# Reading a minibinder's interface with a polyketide cyclase, swap by swap

The starting design is a helical minibinder of 84 residues, and its target is a polyketide cyclase from Actinomycetes. All structures and outcomes here are computed, with a model judging each interface in place of a lab measurement.

Target sequence: MEDYGITGARVDLEVVVDMPPERLWDLVTAVHRVSEWSPECEHTALLDGGEGTVSVGTRFEGRNRREGRVWTVNCLVTEVERPRSFAWVVLDRAGDPERPSSFWRYDLEPGDLPGQTRVRHSFVHGPGNSGLREMIVNNPEIAPIILDVRLEELRKHMTETLDAMTAAYV

Starting binder: EETEEERLLRVFLEMMQRFKERFIEIVENGEDPKEVFKEFREQLKRFFKKLEENEDVSEEIKKKFNAAIRDVVRFILRNTPIDD

Predicted structure:
């Protein structure tokens, strides 16, 4: 099966926010609070019953709604290093964490001024299956367009989520 | 007077609009859009073959084709569960 440039396709954001790295890290790792910032997500749950502290191996799911459609994504935390990094993968039906649908991460470092954080946030499409991959392989004549439009959409959503998180901090 | 490239664009835009209308109908009825996507793919294949055979299409018209395709793709993505 051809890949059409999907594996490794990415969105990278870099912004400086007026929030210390420790505070921001606690927000981005509070996976149970995603619905407070995401207009699409209506519920998130830690699958192993954790009390809000995440560790490598923590599993969580999100239930999303868009245009009357509901779906869930299953996620696995792969990196936790307070206050510098937090990473997770989205699993496909095969559930292989080495071949996920996507890789997601936040990387934080102090900004130039006290109380600031330089935030790097990224999405990378993995080798696993996804709704996007299925759409592209079924429409090869416009594969580059589908991929580009989805990455544009992801960049917008990732920016909105980060803006909403930081807007709550005064 | 409409040129051949303008006619090709007009027909393409009409085709895209009919696809969007049919897709909405299928989704609202809770049906599987697989057959509508199949029709769409066949229409695109025929259209790109015509475009390839017509080497006189201007860059202005090609940009309009691309913009129309991007619009349909945004519509599909908005109306399809994406679990990436």

The binder's third helix lays I69, V73, I76 and L77 across a greasy patch formed by target M135, I142, I145, I146 and V149. Beside it, binder R70 forms salt bridges with target D148 and E152, and binder R74 also pairs with E152. The second helix meets the target around N138 to I142. The binder's tail runs past target W71 and ends with D84 paired with target R150.

Each mutant is compared with the parent sequence, meaning the best design up to that point.

## R78K

Q: What happens when lysine replaces arginine in the binder's third helix?

A: R78K comes out level in the prediction. Binder R78 rests against target E67, and lysine keeps that contact while adding a salt bridge. The new charge pair brings no clear gain, perhaps because water competes for it. The parent sequence stays.

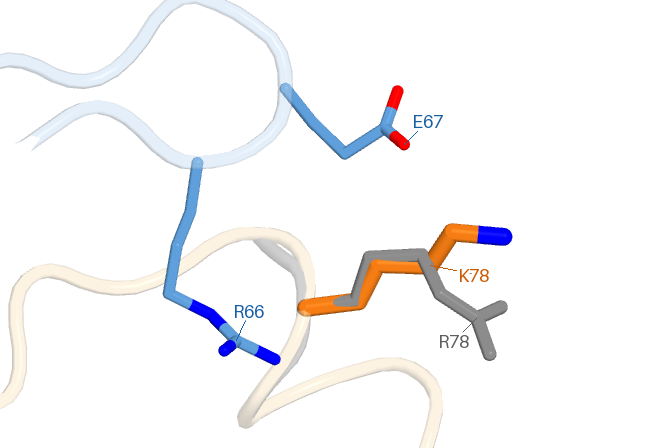
R78K near target R66 and E67, with the old side chain in gray, the new one in orange and target residues in blue. Dashes in these pictures mark polar contacts in a single prediction; the text counts only contacts that most of the models share.

## R41S

Q: How does the second helix take to serine in place of a long arginine?

A: The calculation favors R41S. Binder R41 hydrogen-bonds to the backbone of target N138 and leans on N139, whereas serine bonds to N139 itself. Binder F37 now settles against target M135, N139 and I142, though binder I76 loses its hold on M135. The shorter side chain plausibly lets this helix fit more closely. R41S joins the parent sequence.

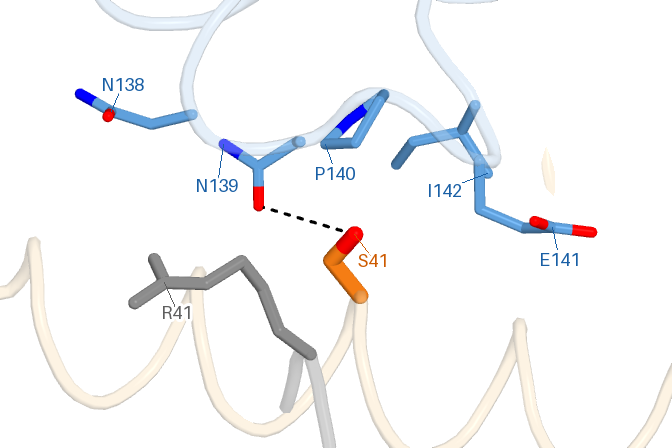
R41S beside the target stretch from N138 to I142.

## I82L

Q: Does moving a side-chain branch in the tail matter?

A: I82L is neither favored nor disfavored. Binder I82 touches target G131 and bonds through its backbone to W71. Leucine instead lies against target R150 and makes backbone hydrogen bonds with G131 and L132, which binder D83 gives up. The bonds seem to change hands with little net effect, and the swap is not kept.

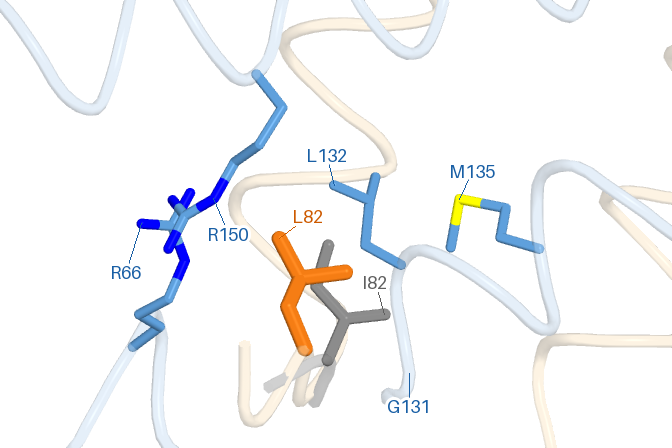
I82L among target G131, L132, M135 and R150.

## R78E

Q: What does reversing the charge at binder position 78 do?

A: With R78E, the prediction is about unchanged. Arginine's contact with target E67 goes, and glutamate only grazes target R66, E67 and E153. Tolerance of either charge suggests that this position contributes little. The parent sequence keeps arginine.

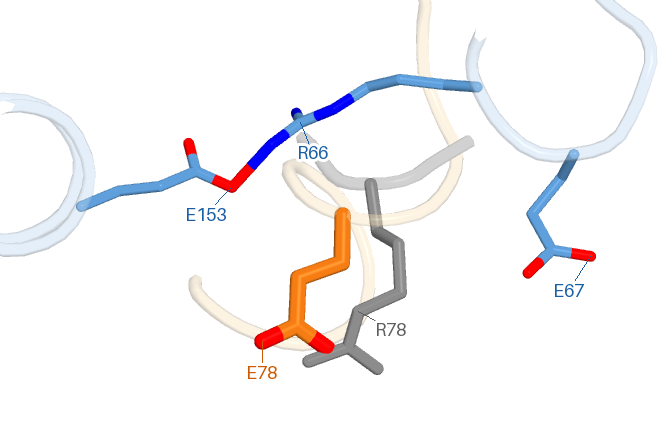
R78E with target R66, E67 and E153.

## K45E

Q: How does an acid fare next to target E141?

A: K45E ties with the parent sequence in the calculation. Binder K45 lies against E141 without a salt bridge in this model, and glutamate keeps the contact while bringing like charges together. A penalty might be expected, and the contacts don't explain its absence. Lysine stays.

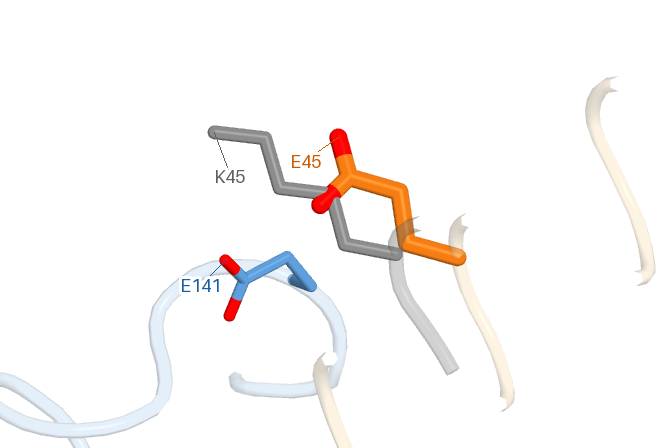
K45E next to target E141.

## I76M

Q: What comes of putting a flexible methionine in the third helix?

A: I76M comes out ahead in the prediction. Binder I76 only brushes target M135, and methionine has no lasting target contact, so direct contacts don't explain the gain. Elsewhere, binder P33 meets target R69, binder K34 meets M135 and binder L77 meets I146, while binder F37 leaves N139, I142 and I146. The effect may come from how the helices settle. I76M is carried forward.

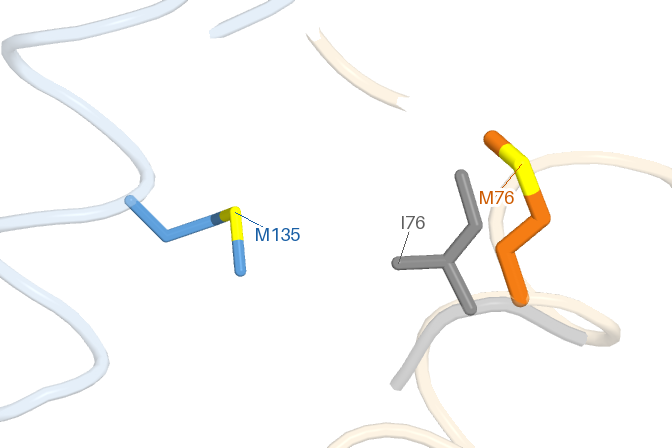
I76M near target M135.

## F37S+S41T+N66S+D84W

Q: What if three helix positions change and the tail ends in tryptophan?

A: F37S+S41T+N66S+D84W is disfavored by the calculation. Binder D84 pairs with target R150 and touches F123 and L132. Tryptophan trades these for target E40 and W104, keeping the backbone bond to S102. Binder S37 loses phenylalanine's contact with target M135, T41 rests on target E141, and S66 has no stable partner. The missing salt bridge and the missing ring at 37 are both plausible costs, but they can't be separated. The parent sequence stands.

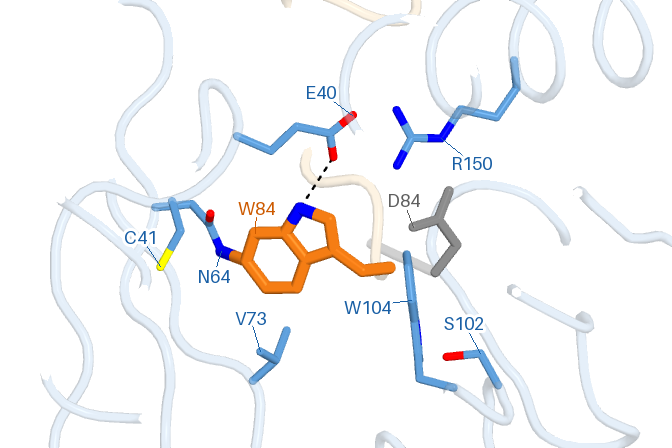
D84W with target E40, S102, W104 and R150.

## R78E with M76 in place

Q: Does glutamate at binder position 78 behave differently in the current parent sequence?

A: R78E again makes no real difference to the prediction. Arginine and glutamate alike just skim target R66, E67 and E153, so there seems little to win or lose. R78 remains.

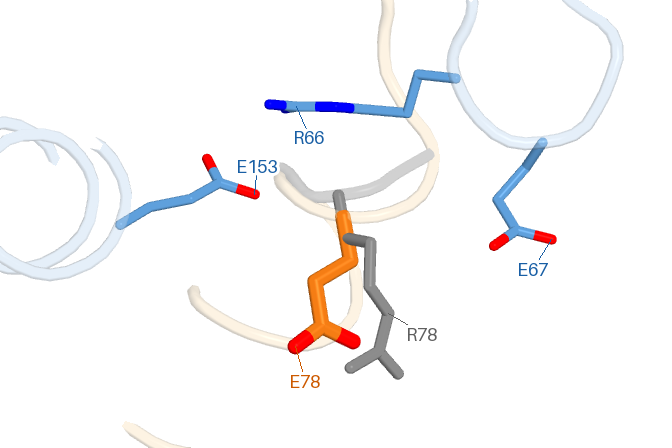
R78E alongside target R66, E67 and E153.

## K34R+R70E+I82L+D83F

Q: How does the binder respond to changes in two helices and the tail?

A: K34R+R70E+I82L+D83F falls behind in the prediction. Binder R70 loses its salt bridges with target D148 and E152 on becoming an acid, a poor match for that acidic patch. Binder F83 lies on target W71 and gives up aspartate's backbone bonds to G131 and L132, which pass to binder L82. Binder R34 lacks lysine's contact with target M135. The charge reversal is a likely culprit, though it is never tested alone. None of these swaps is kept.

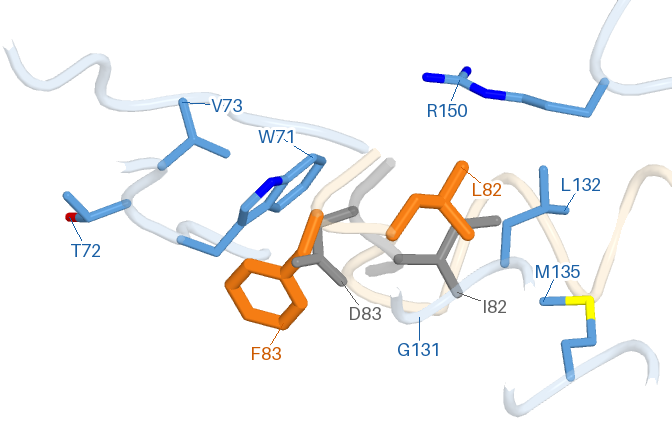
D83F and I82L near target W71, G131, L132 and R150.

## K45E+R74E+R78Q+I82E

Q: What follows from making the binder's face more acidic?

A: The calculation strongly disfavors K45E+R74E+R78Q+I82E. In the current parent sequence, binder K45 forms a salt bridge with target E141, and binder R74 with target E152. Both vanish. Binder E82 shifts from target G131 and L132 to R150 and W71, while Q78 stays as marginal as arginine. Added negative charge probably suits this acidic surface badly, but no single swap can be blamed. The parent sequence is unchanged.

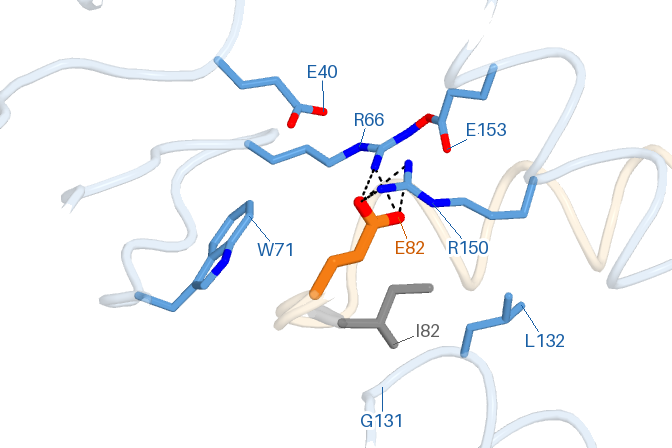
I82E among target W71, G131, L132 and R150.

## L77I

Q: Are leucine and isoleucine interchangeable over the greasy patch?

A: L77I comes out behind in the prediction. Both side chains touch target I146 and V149, and binder I77 even adds a backbone hydrogen bond to target R66, so the contacts don't account for the drop. Isoleucine branches close to the backbone, which may suit this helix or this spot less well. Leucine stays.

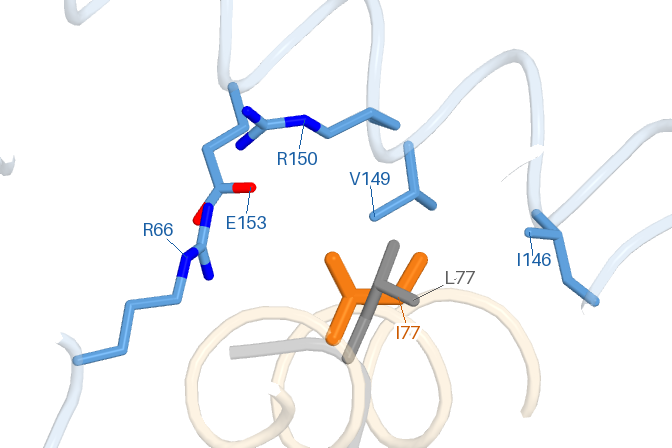
L77I with target R66, I146, V149 and R150.

## I82L with M76 in place

Q: How does leucine alone fare in the tail of the current parent sequence?

A: This time I82L is disfavored by the calculation. Binder I82 nestles against target G131 and L132. Leucine again reaches target R150 and takes over the backbone bonds from binder D83. Farther away, binder K45 loses its salt bridge with target E141, which may contribute. The effect of this swap appears to depend on its background, and it is not adopted here.

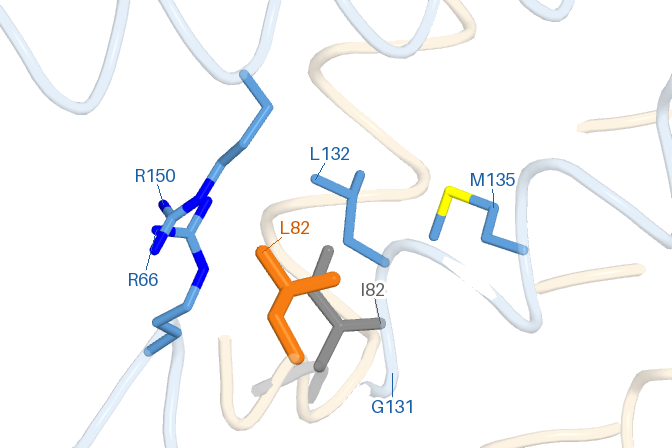
I82L beside target G131, L132, M135 and R150.

## R74L

Q: What happens when a hydrophobic side chain takes over at binder position 74?

A: The prediction puts R74L behind the parent sequence. Leucine preserves arginine's contact with target V149 but cannot form its salt bridge with E152. Binder K34 and F37 also slip off target M135. Arginine probably suits this border because its stem covers a greasy residue while its tip meets an acid. R74 is retained.

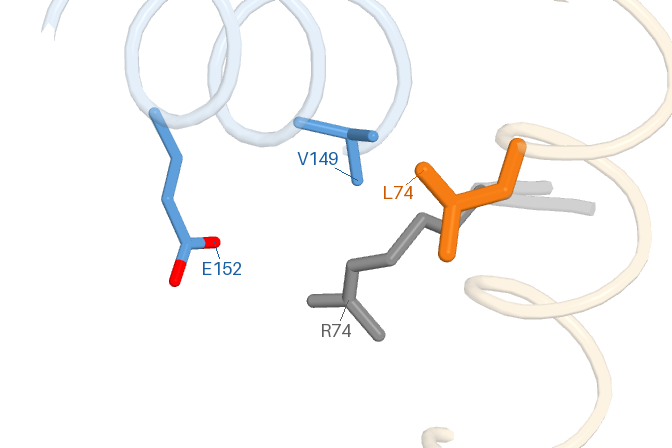
R74L next to target V149 and E152.

## P81H

Q: What does histidine do in place of the tail's proline?

A: P81H is disfavored in the calculation. Binder P81 sits against target R69 and W71, whereas histidine keeps only W71. Binder T80 also loses its backbone bond to target R66. Proline's rigid ring may hold the tail in a shape that fits this strand, and it stays in the parent sequence.

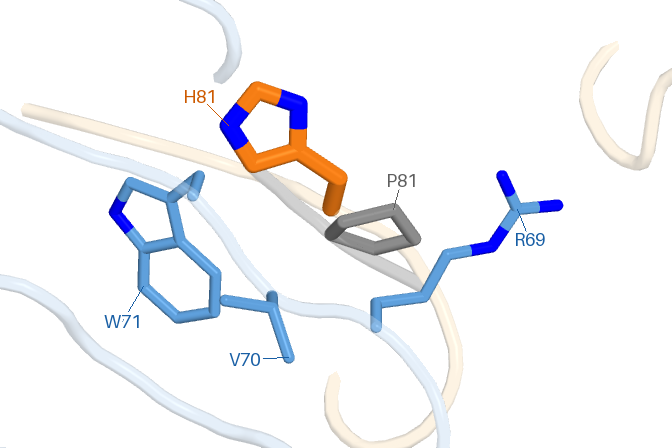
P81H along target R69, V70 and W71.

## I24L+F37Y+E42R+I82L

Q: What happens when the tail leucine arrives with swaps in the first two helices?

A: I24L+F37Y+E42R+I82L comes out ahead in the prediction. Binder Y37 keeps phenylalanine's contact with target M135 and extends to N138 and N139, polar neighbors that could suit its hydroxyl. Binder L82 retains target G131 and L132, adding R150 and a backbone bond to W71. Binder L24 merely grazes target R69, and position 42 stays clear of the target. Binder L44 also gains target E141 and I142.

No swap can take the credit alone, and I82L has shown no gain by itself. All four enter the parent sequence.

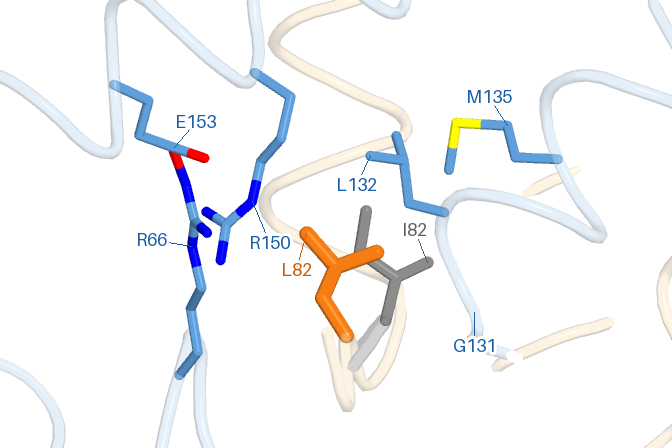
I82L surrounded by target G131, L132, M135 and R150.

## S41V+K45H+F48W+L77K

Q: What results from reworking the second helix and putting lysine over the greasy patch?

A: S41V+K45H+F48W+L77K lands far behind in the prediction, and the binder adopts a different pose. In the parent sequence, binder S41, K45 and F48 all engage target E141, while binder L77 covers target M135, V149 and R150. None of the replacements holds a contact with the target. Burying lysine's charge would plausibly be costly, but the E141 contacts disappear too, so the cause is unresolved. The mutant is dropped.

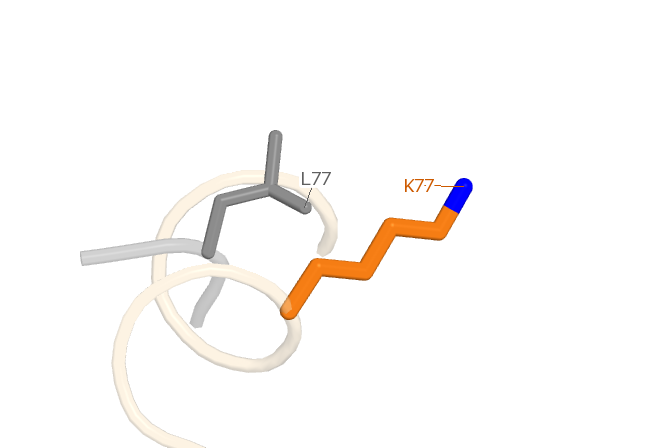
L77K, with the old binder laid onto the new pose and no target residue near enough to draw.

## The resulting design

The best design carries I24L+F37Y+R41S+E42R+I76M+I82L. It comes out far ahead of the start in the prediction, and its modelled interface is confident.

Final binder: EETEEERLLRVFLEMMQRFKERFLEIVENGEDPKEVYKEFSRQLKRFFKKLEENEDVSEEIKKKFNAAIRDVVRFMLRNTPLDD

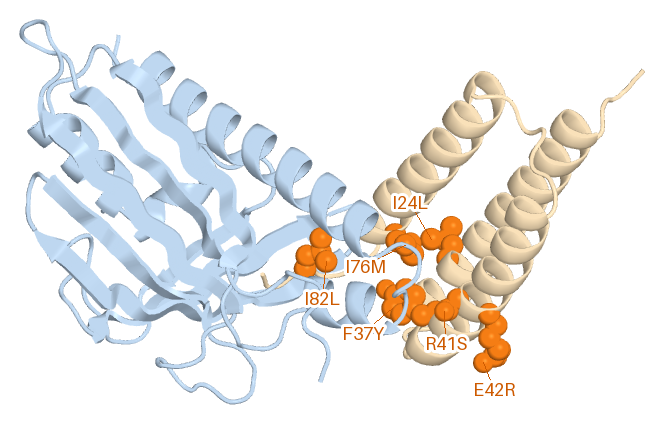
The final complex, with the target in pale blue, the binder in pale orange and side chains that differ from the start as orange spheres.

## What this target wants from a binder

The predictions favor a hydrophobic third helix, with binder I69, V73, M76 and L77 covering the target patch from M135 to V149. Methionine is preferred to isoleucine at 76, and leucine to isoleucine at 77. Arginine suits binder positions 70 and 74, by target D148 and E152, although only R70 retains its salt bridges in the final model. Binder position 78 accepts either charge.

On the second helix, the favored design has an aromatic ring at 37 against target M135 and a small polar serine at 41. Binder L44, K45 and F48 gather around target E141. In the tail, it has proline at 81 against target W71, a hydrophobic residue at 82 by target L132, and aspartates at 83 and 84, the last paired with target R150.

On their own, L77I, R74L and P81H are swaps to avoid. With less certainty, since the evidence comes from combined swaps, the predictions also argue against acids at binder positions 70, 74 and 82, a charge at 77, a small residue at 37, and aromatic rings in place of the tail's aspartates.